# Design review: a nanobody against a TNase-like domain

The target was a TNase-like domain-containing protein from Alphaproteobacteria, possibly one domain of a longer chain.

Target sequence: MEGIPRIVDADTFVISLKTIRLHGVDAPEGDQLCRDRSSRSYRCGDMATRWLTEWIGDQPVRCEQRDMDRYGRVIGQCFVGEEDMNAALVYSGQAVAYRQYSGEYIAAENAARRARRGIWEGSFDMPWDWRRR

Starting nanobody: QVQLQESGGGLVQAGGSLRVSCAASGRFASIYTMAWFRQAPGKEREFLAAMRPGGRTKYGDSVRGRFTISRDYAKNSVDLQLDGLRPEDTAVYYCAAGLTPILSFSEDSVEYWGQGTQVTVSS

Co-folded model of the target and the binder:
């Protein structure tokens, strides 16, 4: 499927009335707080969403369905042109690899962590841990 | 790590053309926005052009219409074609790479710099 997305957050958006969840990655929640390299709090879910919005710009997003969840969301690998959005988010430190569902973004996450990109510049709860609070 | 290697600089007559190339290597090099900057003696480094892996481009105002950024998939390189060269285009030309979205891309976005290649335009 392809279209101009309405961004919900950094791993969820709507194309043509279908809600799409990015396969194999997990972004910070919209209310989630992370700490930067100076231990100051910031809204890292909002920052990740802004990063993705700017990364897409005005271009269409194409998604390849990998699964569907129990809530009717398409679980997809998404692209702008030939650029893999799921990988770009993880490699840039705007999302983490969701190992429970896929190992394919672990190497990108390791690179982001070693380079201290995005959320890796400080400390944060994993998004799944944040959701359990 | 991403490593950047420029080539193709040299001496050219005013009005001439030159192509400079930047080869990027490293496991995740293909995710980076690639860019060209230049620095003339006594001046600040100037943004010339950038290209995302998927081909979207951005140009600096001073070189719009004269310089063209392109990708060579066979060489895994990003090239800058320099046309209509003038003596004031004489500078060291630097390849750069960063992860910031292309519309916001600036010198502060650069994670990796090449060593630079000299372009000299004679009168």
């Amino acid at each position: 499927m392809e279209g101009i997305p309405r961004i919900v957050d950094a791993d969820t958006f709507v194309i043509s009335l279908k809600t799409i969840r990015l396969h194999g990655v997990d972004a910070p929640e919209g209310d989630q707080l992370c700490r930067d390299r100076s231990s100051r709090s910031y809204r890292c879910g909002d920052m990740a969403t802004r990063w993705l919005t700017e990364w897409i710009g005005d271009q269409p997003v194409r998604c390849e369905q990998r699964d569907m969840d129990r809530y009717g969301r398409v679980i997809g690998q998404c692209f702008v042109g030939e650029e893999d959005m799921n990988a770009a988010l993880v490699y840039s430190g705007q999302a983490v690899a969701y190992r429970q569902y896929s190992g394919e973004y672990i190497a990108a996450e390791n690179a982001a962590r070693r380079a201290r990109r995005g959320i890796w510049e400080g400390s944060f709860d994993m998004p799944w841990d944040w959701r359990r609070r | 790590q991403v490593q950047l290697q420029e080539s193709g600089g040299g001496l050219v007559q005013a009005g001439g053309s030159l192509r400079v190339s930047c080869a990027a290597s490293g496991r995740f090099a293909s995710i980076y926005t690639m860019a060209w900057f230049r620095q003339a003696p006594g001046k600040e480094r100037e943004f010339l052009a950038a290209m995302r892996p998927g081909g979207r481009t951005k140009y600096g105002d001073s070189v719009r219409g004269r310089f063209t950024i392109s990708r060579d998939y066979a060489k895994n390189s990003v090239d800058l074609q320099l046309d209509g060269l003038r003596p004031e285009d004489t500078a060291v030309y630097y390849c750069a790479a960063g992860l910031t979205p292309i519309l916001s891309f600036s010198e502060d976005s650069v994670e990796y710099w090449g060593q630079g290649t000299q372009v000299t335009v004679s009168s």

The starting design sat across two helical regions of the target and their neighbouring loops. In CDR1, binder F28, I31 and Y32 gathered around target Y91, and Y32 hydrogen-bonded to target Y91 and R117. In CDR2, binder R52 and R56 formed salt bridges with target E83 and D58, respectively. CDR3 placed L99 against target Y91 and R117, rested P101 on target E54 and W55, and paired E111 with target R117.

Every structure here was computed, and each verdict on binding is a prediction from a modelled interface, not a measurement. Numbering runs sequentially along each chain and follows no antibody scheme.

## The salt bridges and CDR3

Trial 1 combined G54N, R56A and E111R, and predicted affinity was much lower. The variant had no reliable pose. Binder G54 had bonded through its backbone to target E83, while R56 and E111 had supplied salt bridges. Deleting one charge and reversing the other opposite target R117 was plausibly costly, though no substitution was isolated.

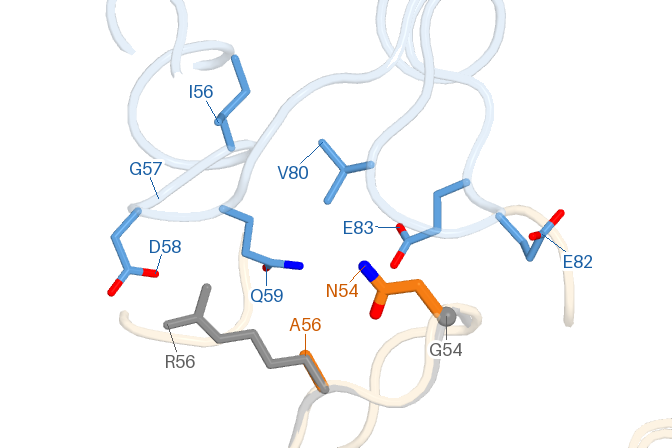
G54N and R56A laid onto the earlier pose near target D58 and E83, with old side chains gray, new ones orange and target residues blue. Here and below, any dashes link polar atoms that lie close in one sampled model; the text follows the consensus of the predictions, so the two can differ.

In trial 2, P101W made the modelled interaction much weaker. The compact proline had lain against target E54 and W55, and the variant could not be placed with confidence. Tryptophan may have been too bulky, or the loop may have needed proline's rigidity.

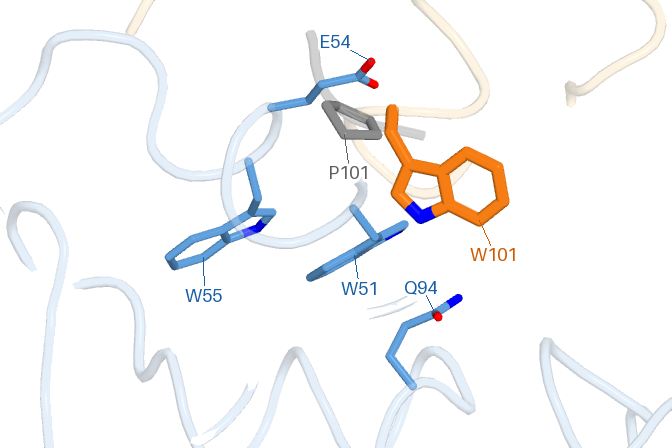
P101W laid onto the earlier pose beside target W51, E54 and W55.

## CDR1 and CDR2, from target Y91 to E54

Trial 3 tested F28H, which lowered predicted affinity. Phenylalanine had covered a nonpolar patch formed by target Y91, A107, A108 and A111. No dependable pose emerged, but the smaller, more polar histidine probably suited that patch less well in this design.

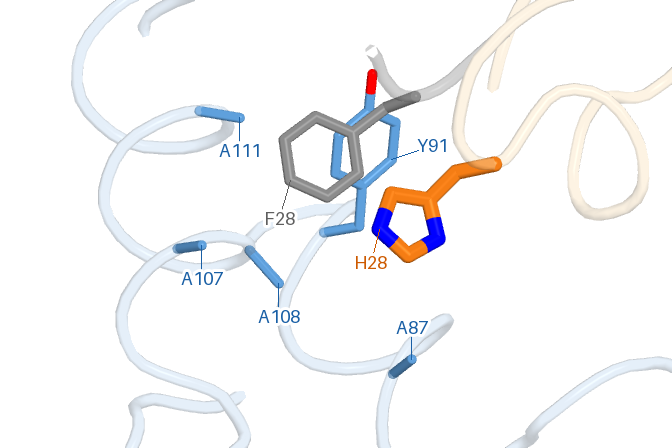
F28H with target Y91, A107, A108 and A111.

With Y32G in trial 4, the modelled interaction got weaker. Glycine removed both the ring that lay on target Y91 and the hydroxyl able to bond with target Y91 and R117. That loss is the likely cause, although the variant's placement was uncertain.

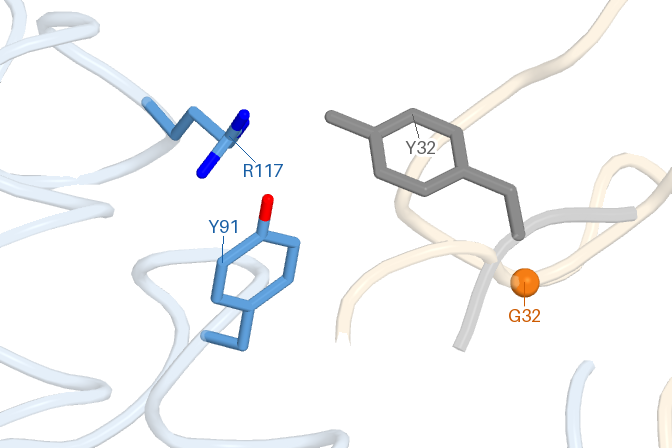
Y32G laid onto the earlier pose beside target Y91 and R117.

Trial 5 brought together I31S, Y32R and R56Y, and predicted affinity fell. The substitutions replaced the binder's isoleucine and tyrosine at target Y91 and removed the charge paired with target D58. With no trustworthy pose, their separate effects remained unclear.

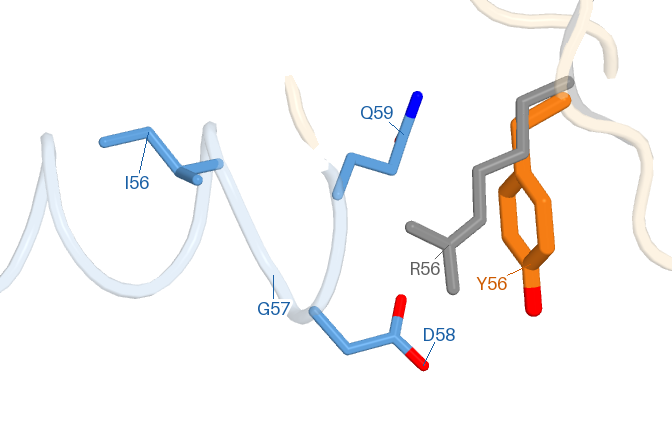
R56Y laid onto the earlier pose near target G57, D58 and Q59.

Trial 6 applied F28H, R52S and S106T to the still unchanged starting design, and the modelled interaction became much stronger. Binder H28 kept target Y91 but left the alanine patch. Binder S52 gave up arginine's contacts with target W55 and E83 and hydrogen-bonded to the backbone of target E54. Position 106 had no consistent target contact before or after.

Nearby, binder S30 gained a hydrogen bond to target E83, binder I31 reached target W55 and E83, and binder P53 left E83. Since F28H alone had been unfavorable, a shorter residue at 52 may have let the loops settle differently, but no variant tested that separately. All three substitutions entered the working design.

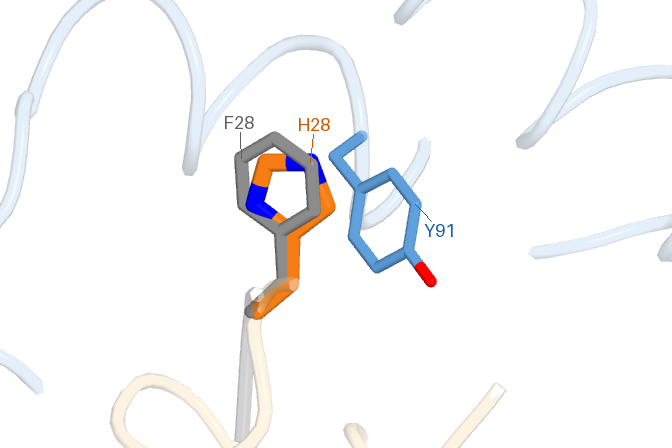
F28H beside target Y91, with the old binder laid onto the new pose.

## The surface between target W55 and Y91

Predicted affinity was lower with I31M in trial 7. Isoleucine had touched target W55, E83, A88 and Y91. Methionine kept A88, Y91 and a backbone hydrogen bond to W55, but traded the packing against W55 and E83 for target A87. Its flexible chain may have made that a poor exchange.

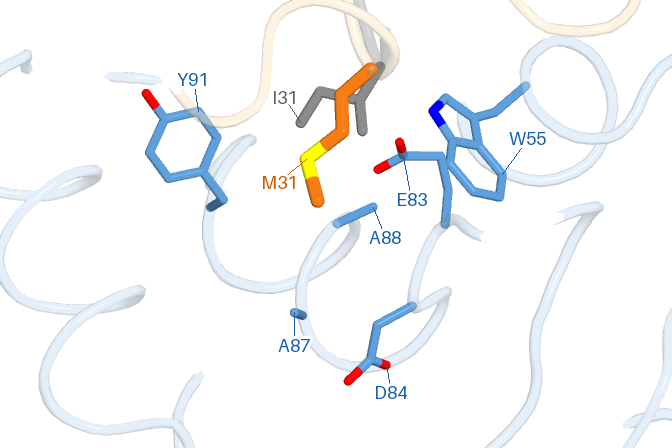
I31M among target W55, E83, A87, A88 and Y91.

Trial 8 tried I31F, and predicted affinity was higher. Phenylalanine kept the backbone bond to target W55 and lay against target A87, A88 and Y91. Methionine had the same partners, so the contacts alone do not explain the difference. A broad, rigid ring may have covered this nonpolar surface more fully. F31 was carried forward.

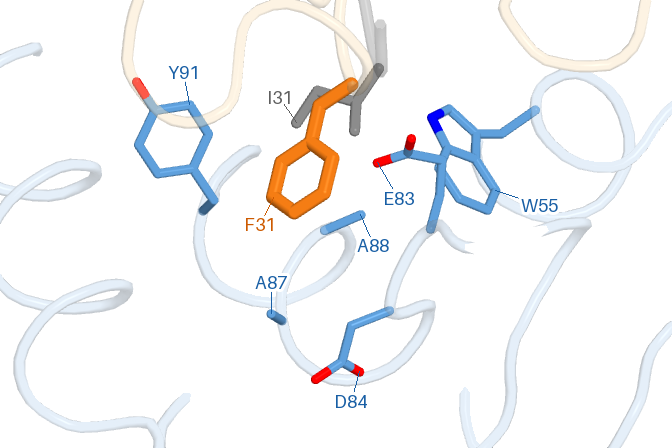
I31F among target W55, E83, A87, A88 and Y91.

## The target's W51–W55 helix and the Y91–R117 pair

The modelled interaction weakened sharply in trial 9, which combined S30T, L99F and I102Q. In the working design, binder S30 bonded to target E83, binder L99 nestled against target Y91, S92 and R117, and binder I102 lay on target E54. The backbones of L99 and I102 also bonded to target W51 and E54, respectively. The variant had no convincing pose, and crowding at 99 is only one possible reason.

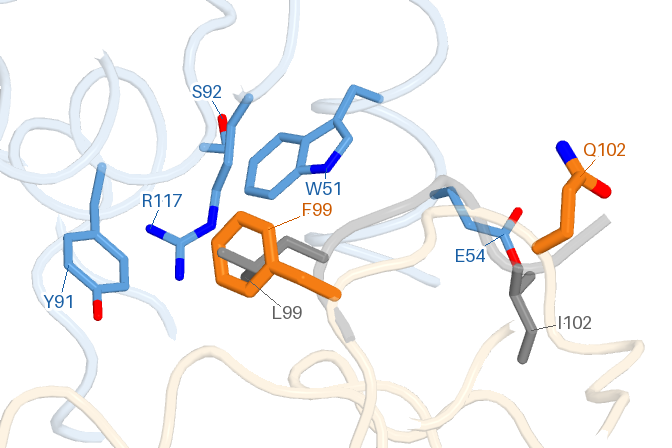
L99F and I102Q with target W51, E54, Y91, S92 and R117.

Trial 10, I102H, reduced predicted affinity. Histidine preserved both the backbone bond and the packing at target E54, and binder P101 gained contact with that residue too. These contacts do not account for the decline, though a branched aliphatic side chain may fit there better than a polar ring.

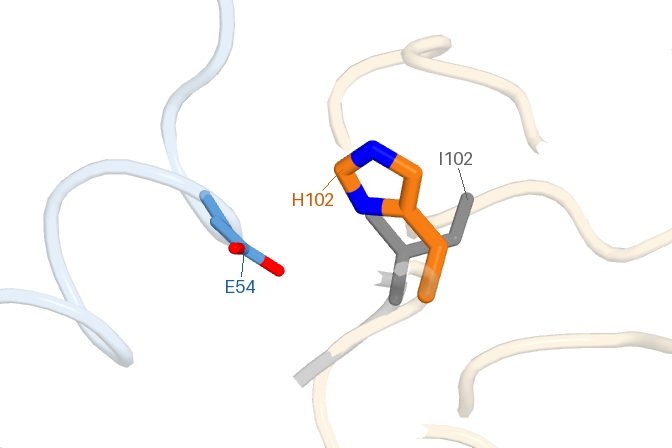
I102H beside target E54.

Y32A, R56Y and P101M together gave much lower predicted affinity in trial 11. By this stage binder R56 rested on target G57 and binder P101 on target W51, while binder Y32 still linked target Y91 and R117. The variant could not be positioned reliably. Losing the tyrosine probably contributed, given trial 4, but the other substitutions may have mattered too.

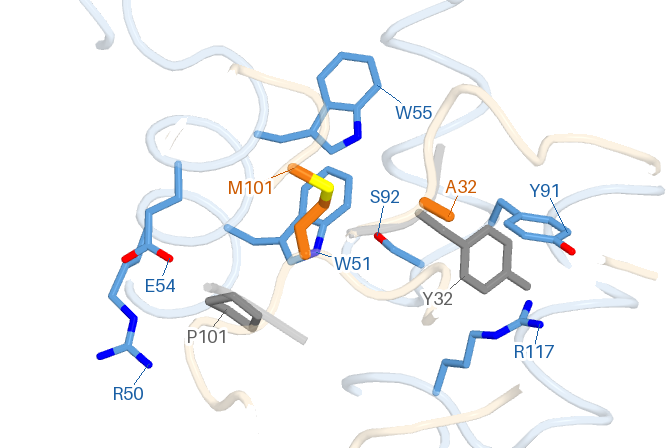
P101M and Y32A laid onto the earlier pose near target W51, Y91 and R117.

Trial 12 made the single substitution Y32M, and the modelled interaction was much weaker. Methionine held no stable contact with the target, so the hydrogen bonds to target Y91 and R117 disappeared along with the ring packing. Binder S52 also lost its bond to target E54. Hydrophobicity alone appeared insufficient at position 32.

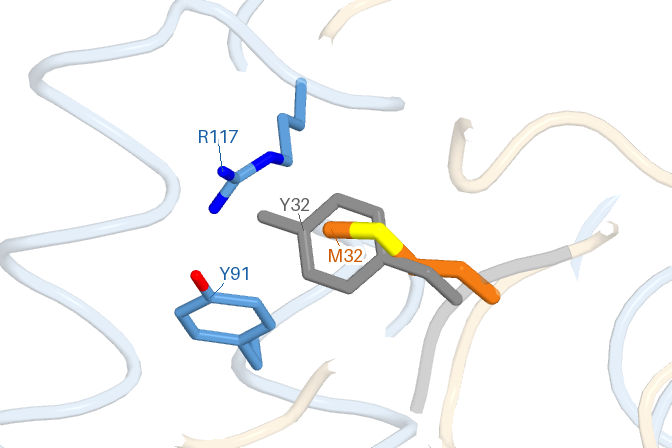
Y32M with target Y91 and R117.

In trial 13, G54Q lowered predicted affinity. Glycine had formed a backbone-to-backbone hydrogen bond with target W55. Glutamine bonded to that backbone too and touched target W55, Q59 and V80. Binder P53 gained contact with target E83, as did binder P101 and S104 with target E54. However, the bonds from binder F31 to target W55 and from binder S52 to target E54 were lost, as was P53's packing on W55. The added side chain seemingly displaced a close fit that was worth more than the new contacts.

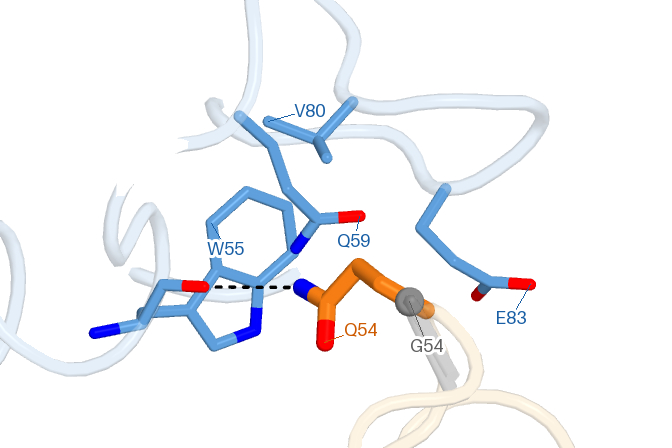
G54Q near target W55, Q59 and V80, with the old binder laid onto the new pose.

Trial 14 introduced I102V and left predicted affinity essentially unchanged. Valine retained the backbone bond and packing at target E54, which binder R56 now also touched. Isoleucine's extra carbon apparently mattered little, and the working design kept I102.

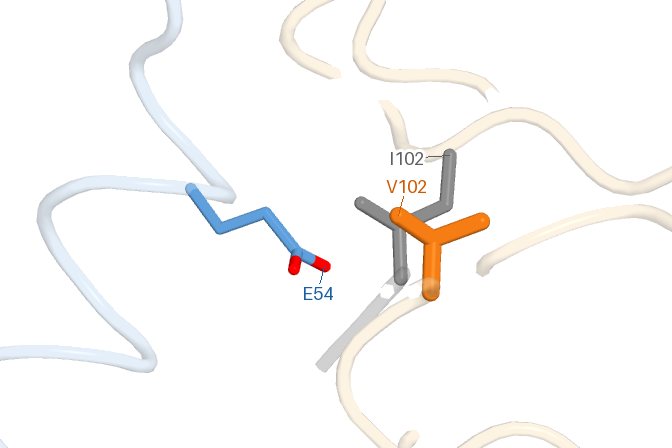
I102V beside target E54.

## CDR1 beside target E83

With S30G in trial 15, the modelled interaction grew stronger. Serine had hydrogen-bonded to target E83 and pressed against it. Glycine only grazed that residue, but binder F31 now packed against it. Removing the side chain may have let the ring settle closer, at little cost if water competed for the serine's bond. G30 joined the working design.

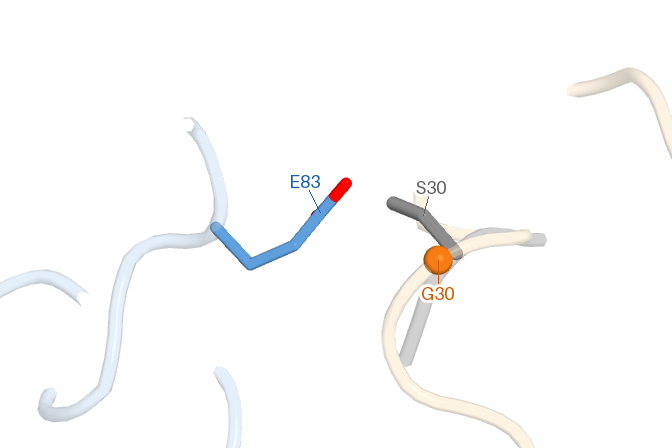
S30G beside target E83.

Trial 16 combined F31Y, Y32E and R56A, and predicted affinity dropped steeply. The substitutions added a hydroxyl to the ring facing target A87 and A88, replaced the tyrosine linking target Y91 and R117, and shortened the side chain lying on target G57. No credible pose was found, and the effect of F31Y alone stayed unknown.

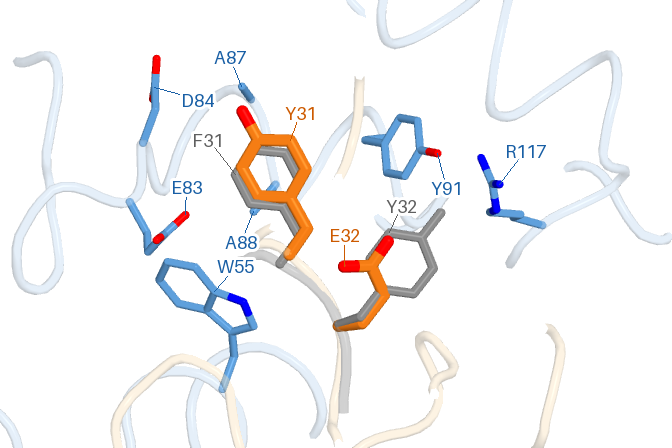
F31Y and Y32E with target A87, A88, Y91 and R117.

In trial 17, F31V left the modelled interaction much weaker. The backbone bond to target W55 survived, but where phenylalanine had spanned target E83, A87, A88 and Y91, valine reached only A88. It was most likely too short to cover the surface.

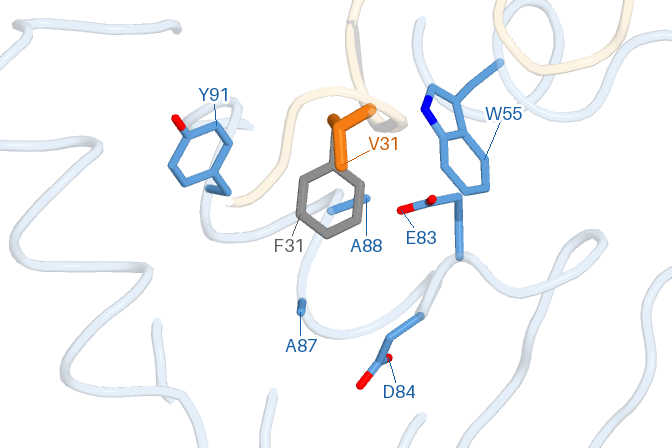
F31V among target W55, E83, A87, A88 and Y91.

## The whole interface

The best design came from trial 15 and carried F28H, S30G, I31F, R52S and S106T. Its interface was modelled with confidence, and its predicted affinity was much higher than that of the starting nanobody.

Final sequence: QVQLQESGGGLVQAGGSLRVSCAASGRHAGFYTMAWFRQAPGKEREFLAAMSPGGRTKYGDSVRGRFTISRDYAKNSVDLQLDGLRPEDTAVYYCAAGLTPILSFTEDSVEYWGQGTQVTVSS

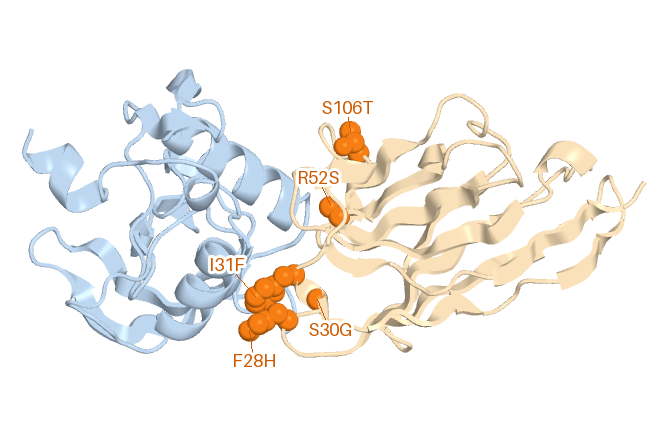
The final complex, with the target pale blue, the binder pale orange and side chains that differ from the start as orange spheres.

The predictions favor adjacent aromatic residues in CDR1: phenylalanine at 31 to cover target E83, A87, A88 and Y91, and tyrosine at 32 to bond with target Y91 and R117. They favor small residues nearby, with glycine at binder positions 30 and 54. Serine at 52 and histidine at 28 are supported only as a set with T106.

Along the target's W51–W55 helix, the modelled interface relies on backbone hydrogen bonds. The favored CDR3 keeps P101 and a branched aliphatic residue at 102, either isoleucine or valine. It also keeps L99 and E111 against target R117, although neither was tested alone.

The predictions argue against replacing binder Y32, putting valine or methionine at 31, adding bulk at 54 or 101, or placing histidine at 102. New contacts that come at the expense of the existing backbone bonds to target E54 and W55 are not expected to help.